User: The target is thioredoxin from Pancrustacea: MGAVRVINDDGQFHGEMSNAGTKLVVVDFTATWCGPCQRIAPVFEQLSVKYLNAVFLKVDVDKYAETAAGQGVSAMPTFIFYRNRTRLGLCQGADPSGLTHVRGFV

The starting nanobody, numbered sequentially along its chain, is: QVQLVESGGGLVQAGGSLRLSCAASGSISDAKAAGWYRQAPGKQRELVAAISSKGFLSYADSVKGRFTLSRDNAKNTVYLQMNSLKPEDTAVYYCNVIKKVSYWGQGTQVTVSS

The two are predicted to dock like this:
């Protein structure tokens, strides 16, 4: 069903950024204990199958704290939008309206 | 095994403040997460605020900017400062600490009158 890529190590995150080329990359910074994160996860999954020309990544902050901190994440959920390794914007919290901005970035 | 004791609940007028405390019988510095949930009558329990051992935070959107979670690892205590309280904040507030399993307090009632 979904096209969300779950990051399994810090190298994979950087590899995905390198391999995306000019595609939009949307990263869901999440945690298992974060109820709001779990509530919005289906919306993120739906977007991943709708926008096949974008890359959707999921990063567990408890497992990859250095990666999350390096991207400036302090609160969950945080979604960060990138192109060419450059941050285009972010949205925080479980509000699906923030995620609908994917359409504007592709 | 960890026991959690909440305090600080009560009746307060809208616009007022309360500070909830949760004292743990064991260390919380290594907990996966520690924080507060709430449940109003007829509603599902929801996360209010939580913090991980590495400092990552989550707040419910409805309390962001009004509530502040803090932790004192030396005292094994988690605090919730609640400012600008609204009648909608009326609920039983539960302390939660997640280690290998979840531990819960008995709950403390917060009632906000208009």
């Amino acid at each position: 069903m979904g096209a969300v890529r779950v990051i399994n190590d810090d190298g994979q995150f950087h590899g995905e950024m390198s391999n995306a080329g000019t595609k939009l990359v949307v990263v869901d910074f999440t945690a298992t204990w974060c109820g709001p994160c779990q509530r919005i996860a289906p919306v993120f999954e739906q977007l991943s199958v709708k926008y096949l020309n974008a890359v959707f990544l999921k990063v567990d902050v408890d497992k990859y704290a250095e990666t999350a901190a390096g991207q400036g994440v302090s609160a969950m959920p945080t979604f960060i939008f990138y192109r060419n390794r450059t941050r285009l914007g972010l949205c925080q919290g479980a509000d699906p309206s923030g995620l609908t901005h994917v359409r504007g970035f592709v | 095994q960890v026991q959690l004791v909440e305090s600080g609940g009560g009746l307060v007028q809208a616009g007022g403040s309360l500070r909830l405390s949760c004292a743990a019988s064991g260390s919380i510095s290594d907990a996966k997460a520690a924080g507060w949930y709430r449940q109003a009558p007829g509603k599902q329990r929801e996360l209010v605020a939580a913090i991980s051992s590495k400092g990552f935070l989550s707040y419910a959107d409805s309390v962001k900017g009004r509530f502040t979670l803090s932790r004192d690892n030396a005292k094994n205590t988690v605090y919730l400062q609640m400012n600008s309280l609204k009648p909608e904040d009326t609920a039983v507030y539960y302390c939660n600490v997640i280690k290998k399993v979840s531990y819960w307090g008995q709950g403390t009632q917060v009632t906000v009158s208009s």

All structures and binding effects here are computed rather than measured, so they may be mistaken.

Does changing F to L at position 56 and L to I at position 57 improve binding to the target?

Reply: No, predicted binding is far worse, so the starting design remains the template. In that design's CDR2, F56 lies against target V61, A65, A68, V73, S74 and M76, while L57 forms backbone hydrogen bonds with target S74 and M76. The variant has no reliable placement. Leucine may fill the ring's space poorly, or isoleucine's branching may disturb the backbone pairing.

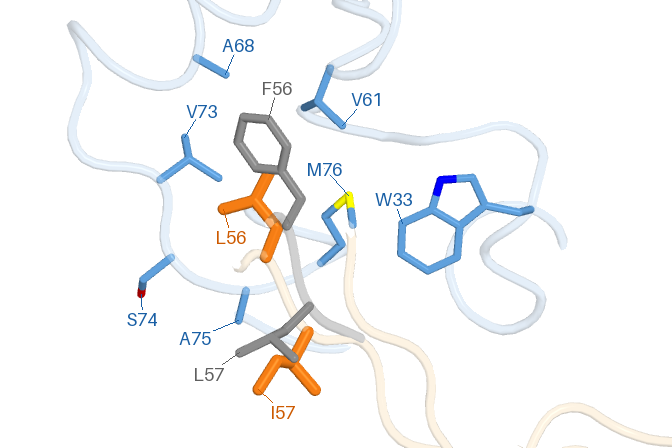
F to L at 56 and L to I at 57 near target V61, S74 and M76, with old side chains gray, new ones orange and target residues blue. Here and below, any dashes link polar atoms that lie close in one sampled model; a bond that most other predictions lack is treated as absent in the text.

User: Which direction does affinity move with A to Y at position 50 and S to T at position 52?

Reply: Sharply downward, by prediction. Both original CDR2 residues are small and rest against target W33. With the replacements, no dependable binding arrangement emerges. Crowding around the tryptophan is plausible, especially from tyrosine, though the changes are not separated.

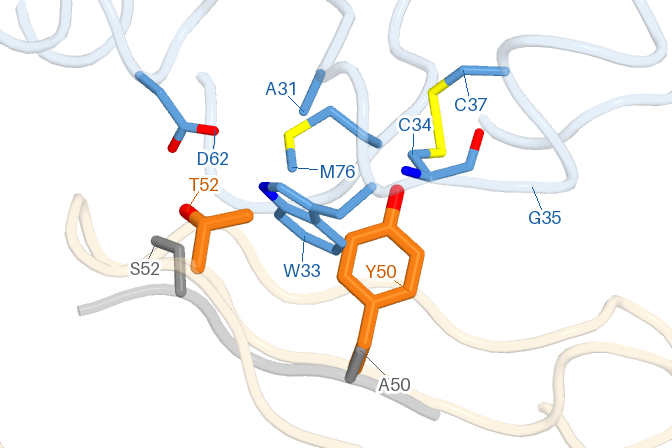
A to Y at 50 and S to T at 52, laid onto the earlier design's pose near target W33, C34 and D62.

User: Do F to R at position 56 and L to R at position 57 weaken or strengthen binding?

Reply: They greatly weaken predicted binding. The template's F56 covers a largely nonpolar target patch, and L57 pairs with the target backbone beside it. The variant finds no convincing position, perhaps because charged arginines are costly to bury on such a surface.

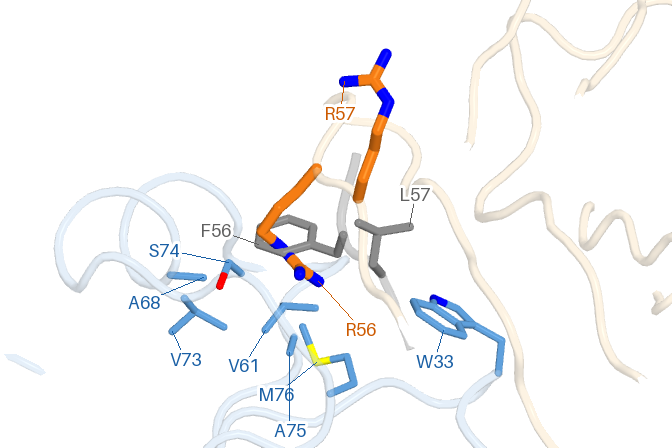
F to R at 56 and L to R at 57, with target V61, V73, S74 and M76.

User: Could K to T at position 54 and S to L at position 58 give the binder a tighter hold?

Reply: No, the modelled hold is much looser. In CDR2, K54 touches target A65 and hydrogen-bonds to the backbone of target D62. Binder S58 nestles against target W33, C34 and M76, hydrogen-bonding to the last one's backbone. The variant's placement is too uncertain to trace contacts; lost hydrogen bonds or leucine's bulk could be responsible.

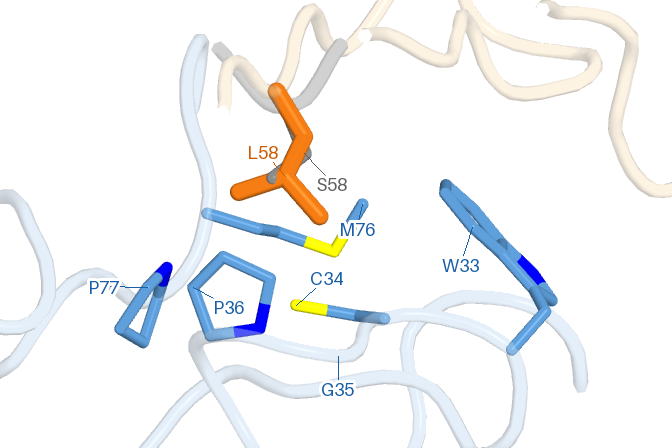
S to L at 58, with target W33, C34, P36 and M76.

User: Is binding gained or reduced with K to N at position 54?

Reply: Neither; it is predicted to stay about the same, and the template stands. Asparagine keeps the contact with target A65 but drops the hydrogen bond to target D62. That suggests both the bond and lysine's charge are dispensable.

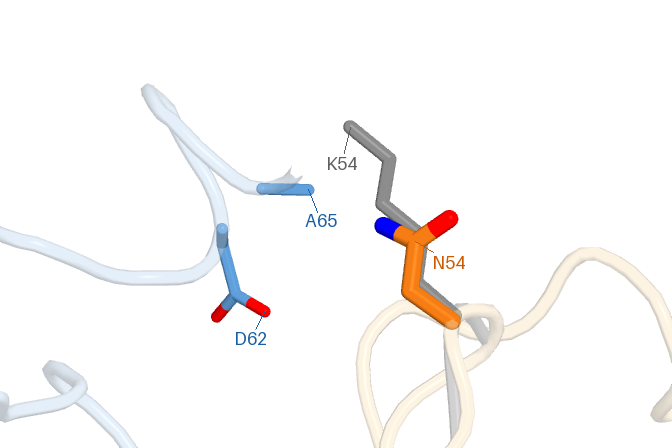
K to N at 54, with target D62 and A65.

User: Evaluate how S to A at position 58 affects this binder compared with the template.

Reply: It probably outperforms the template in predicted binding, and becomes the new one. Alanine still touches target W33 and C34, although serine's contact and hydrogen bond with target M76 disappear. A small nonpolar group may suit this snug spot better, since a buried hydroxyl must repay the cost of shedding water.

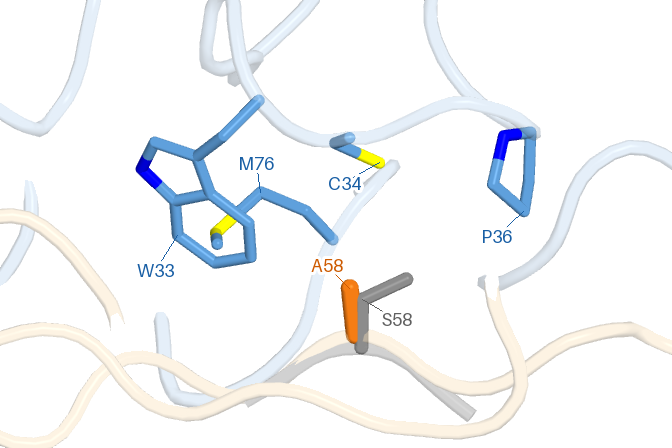
S to A at 58, with target W33, C34 and M76.

User: Do K to I at position 32 and F to L at position 56 improve binding?

Reply: No, they make computed binding much worse. In the current template, CDR1's K32 hydrogen-bonds to target T32 and leans on target W33, while F56 covers the nonpolar patch. The variant cannot be placed with confidence. Both variants with leucine at 56 fare badly, which casts suspicion on losing the ring, but each carries a second change.

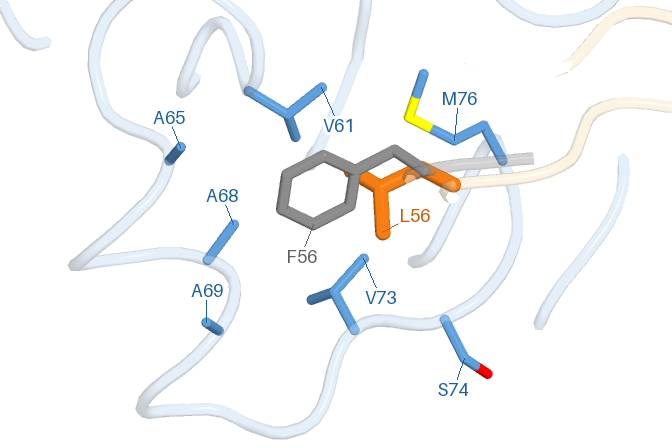
F to L at 56, with target V61, A68, V73 and M76.

User: Which way does affinity move with G to Y at position 55?

Reply: Downward, in the prediction. This CDR2 residue only grazes target S74, whether glycine or tyrosine, so the contacts don't explain the loss. Glycine may permit a loop shape that tyrosine strains.

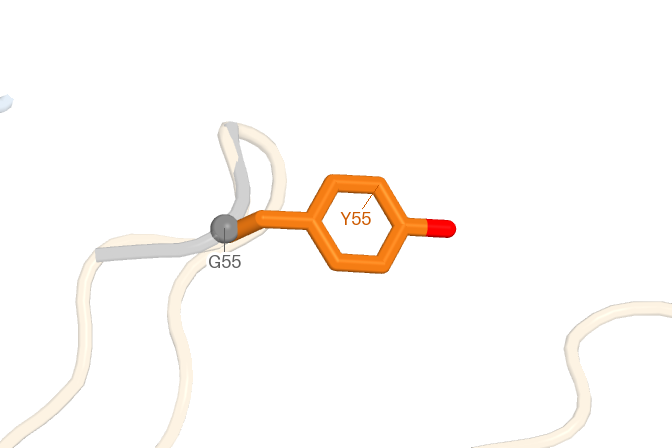
G to Y at 55, with no target residue close enough to be drawn.

User: Does A to L at position 58 weaken or strengthen binding?

Reply: It is expected to weaken binding severely. Alanine fits against target W33 and C34, whereas leucine leaves the binder without a credible placement. As this change stands alone, it suggests a size limit: serine fits, alanine does better, and leucine is too large. That could also account for the earlier variant carrying leucine here.

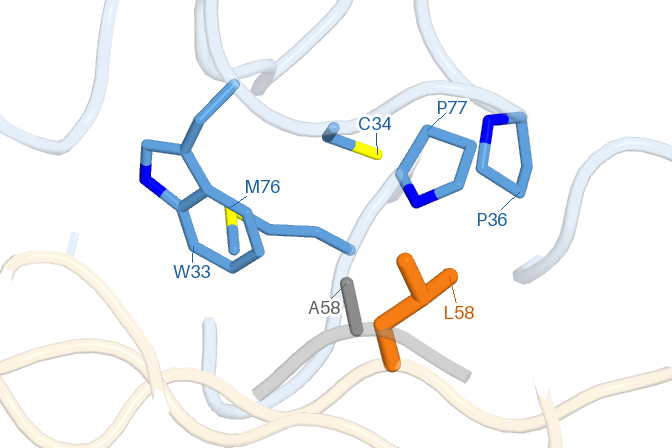
A to L at 58, with target W33, C34, P36 and M76.

User: Could K to L at position 32 and Y to M at position 59 tighten the hold?

Reply: No, the predicted hold stays similar, and neither change is kept. Binder L32 gives up the hydrogen bond to target T32, retains target W33 and reaches target D62. In CDR2, M59 only brushes target P36 and M76, as tyrosine does. Elsewhere, binder D61 loses its contact and hydrogen bond with target A94, and binder K64 its bond to the target backbone at position 92. These polar links appear to be nonessential.

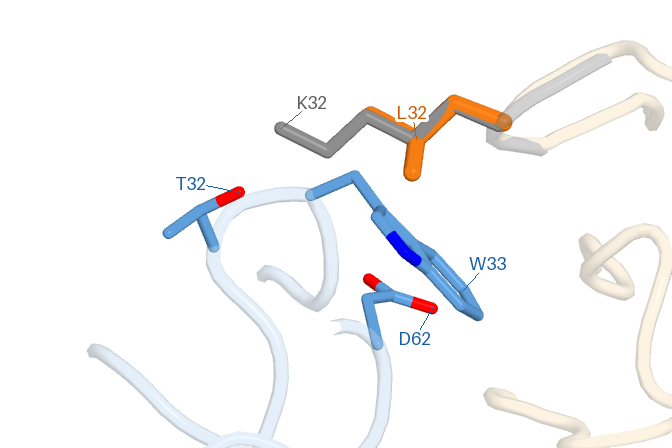
K to L at 32, with target T32, W33 and D62.

User: Is binding gained or reduced with S to A at position 29 and L to Y at position 57?

Reply: Gained, according to the prediction, and both changes enter the template. Position 29, in CDR1, makes no lasting target contact either way. Binder Y57 preserves the backbone bonds to target S74 and M76, and lies against S74 as well as the A75 that leucine touches. Binder A58 trades target W33 for M76, framework L47 leaves target P36, and binder D61 loses its bond to target A94. The broad ring covering the paired backbone is the likelier source of the gain, though it is not isolated.

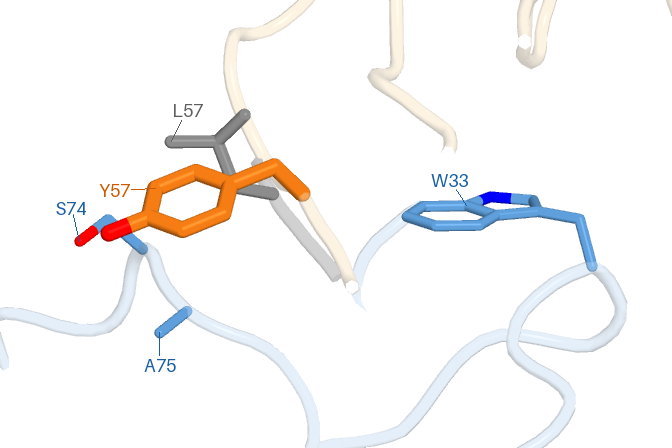
L to Y at 57, with target W33, S74 and A75.

User: How does A to P at position 34 compare with the template?

Reply: It probably underperforms by a wide margin in modelled binding. Neither residue at this CDR1 position steadily touches the target. Binder K32 loses its bond to target T32 and binder A58 regains target W33, shifts that hardly explain the drop. Proline, rigid and lacking a backbone NH, may distort the strand supporting the binding face.

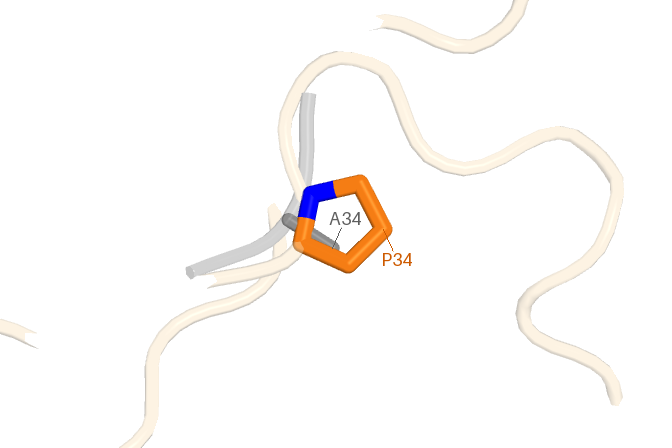
A to P at 34, with no target residue near enough to be shown.

User: Do S to N at position 52 and K to Y at position 99 improve binding?

Reply: Yes, predicted binding improves, and this variant becomes the template. Binder N52 stays against target W33 and adds a hydrogen bond to target D62, plausibly because its amide reaches farther than serine's hydroxyl. Binder F56 also picks up target A69, while binder K32 lets go of target T32 and W33. Position 99, in CDR3, has no steady contact before or after, but an indirect contribution remains possible.

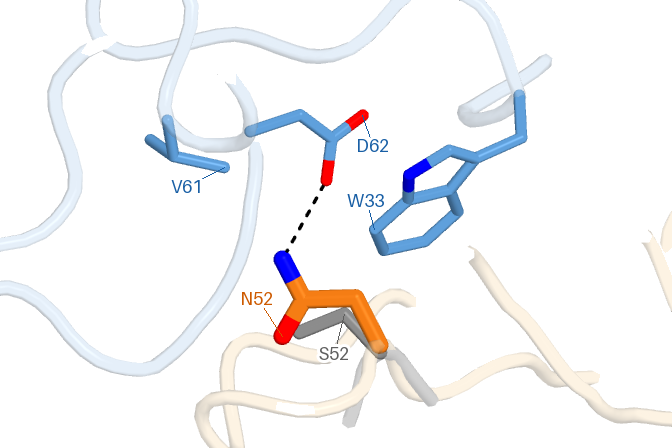
S to N at 52, with target W33, V61 and D62.

User: Where does affinity go with N to W at position 52 and Y to I at position 59?

Reply: Steeply downward, as computed. The template's N52 sits between target W33 and D62, while its Y59 just skims target P36. No trustworthy complex emerges for the variant. Tryptophan probably overfills asparagine's space, although isoleucine may share the blame.

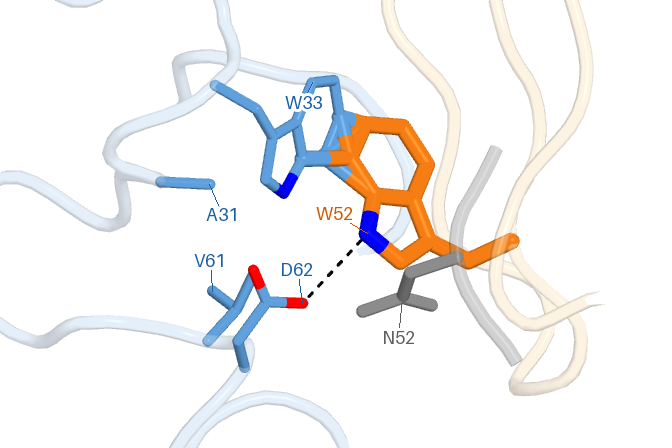
N to W at 52, with target A31, W33, V61 and D62.

User: Do A to S at position 33 and F to Q at position 56 weaken or strengthen binding?

Reply: They weaken it greatly in the model. In CDR1, S33 touches target W33 just as alanine does. Binder Q56 keeps target V61 and M76 and hydrogen-bonds to the backbone of target V73, but loses target A65, A68, A69 and S74. The likely lesson is that a hydrogen bond cannot replace the ring's broad nonpolar fit, though serine's part is unresolved.

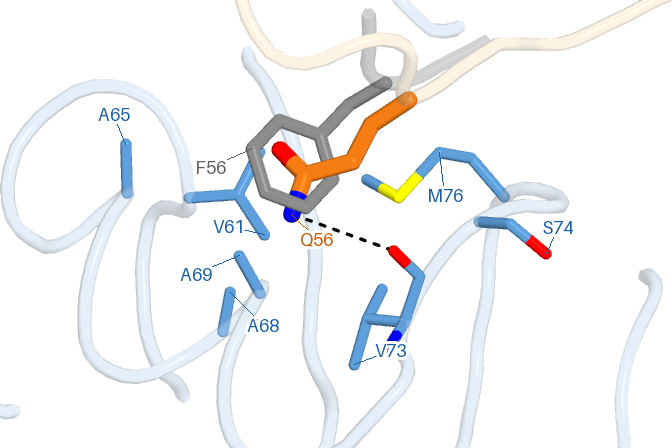
F to Q at 56, with target V61, A65, A68, A69, V73 and M76.

User: Could N to S at position 52 and Y to L at position 57 give a tighter hold?

Reply: No, a far looser one is predicted. Restoring these starting residues removes the hydrogen bond to target D62 and the ring's cover over target S74 and A75, while the backbone pairing survives. Binder F56 loses target A69, binder K32 swings from target D62 back to T32 and W33, and binder A58 regains target W33. With A29 and Y99 still present, this shows that N52 and Y57 matter as a pair, without dividing the credit.

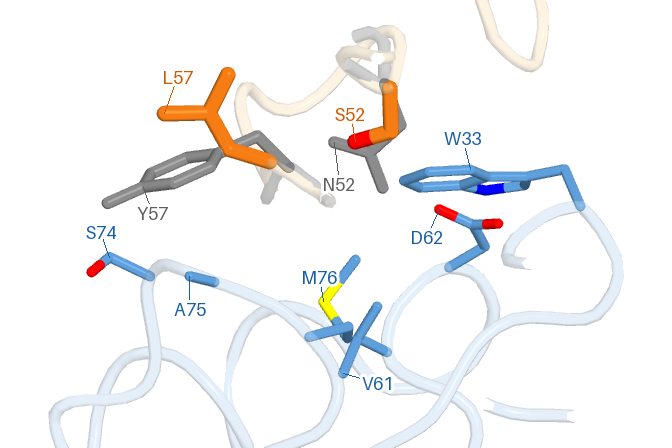
Y to L at 57 and N to S at 52, with target W33, D62, S74 and A75.

User: Is binding gained or reduced with Y to S at position 57 and Y to T at position 59?

Reply: Reduced, by prediction. Binder S57 keeps the backbone bonds but no longer covers target S74 and A75, and T59 makes only glancing contact with target P36 and M76. Binder Y37 gains a hydrogen bond to the backbone of target W33, and binder I98 meets that same residue, apparently without making up the loss.

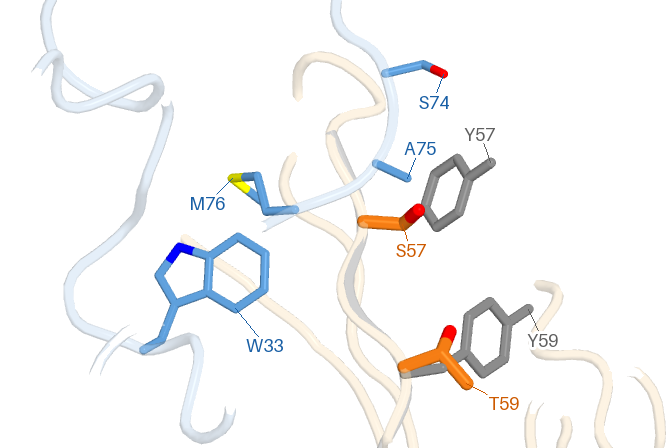
Y to S at 57 and Y to T at 59, with target S74, A75 and M76.

User: Evaluate A to L at position 50 and Y to S at position 57 against the template.

Reply: The variant probably underperforms it in predicted binding. Binder L50 still touches target W33, while S57 again retains only the backbone bonds. Binder K32, L47 and A58 lose target D62, C34 and M76, respectively. Both variants with serine at 57 decline, consistent with the ring being useful, so leucine's own effect is unclear.

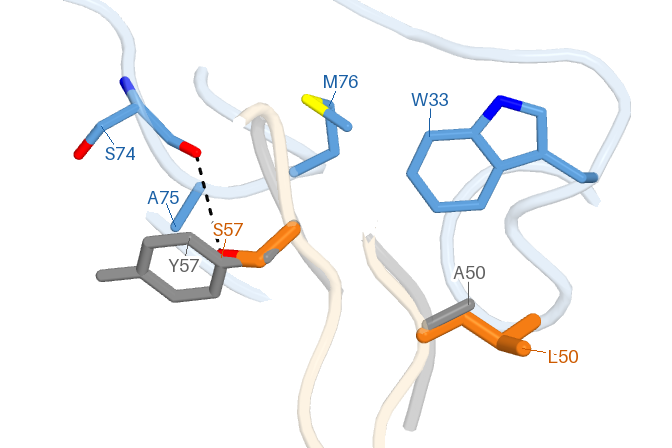
Y to S at 57 and A to L at 50, with target W33, S74, A75 and M76.

User: Which design is best overall, and what does this target want from a binder?

Reply: The best combines S to A at 29, S to N at 52, L to Y at 57, S to A at 58 and K to Y at 99. Its interface is modelled with confidence, and its predicted binding is far better than the starting design's.

Its sequence is: QVQLVESGGGLVQAGGSLRLSCAASGSIADAKAAGWYRQAPGKQRELVAAINSKGFYAYADSVKGRFTLSRDNAKNTVYLQMNSLKPEDTAVYYCNVIYKVSYWGQGTQVTVSS

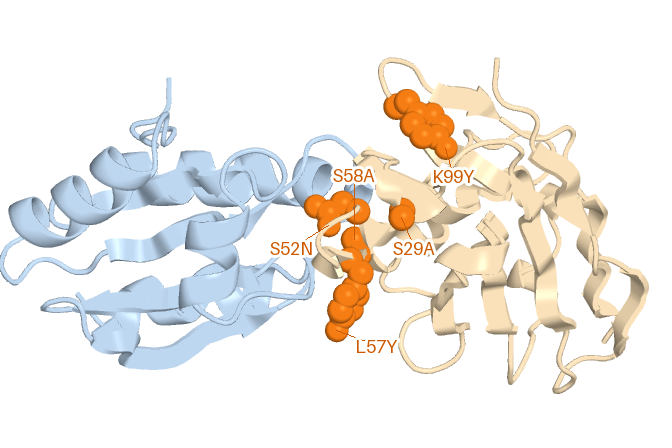
The whole final complex, with the target pale blue, the binder pale orange and side chains that differ from the start as orange spheres.

The predictions favor an interface carried by CDR2. They prefer phenylalanine at binder position 56, filling the nonpolar patch around target V61, A68, V73 and M76, and tyrosine at 57, covering target S74 and A75 while its backbone pairs with the target's. Position 58 does best with a tiny nonpolar alanine beside target C34 and M76. Around target W33, they favor alanines at binder 33 and 50 and asparagine at 52, which also reaches target D62, though that evidence comes from paired changes. Binder positions 32, 54 and 59 tolerate some substitution, and A29 and Y99 have no demonstrated role.

The predictions argue against leucine at 58, proline at 34 and tyrosine at 55, each unfavorable on its own. Less directly, they discourage giving up the rings at 56 or 57, or crowding target W33 with large side chains at 50 or 52.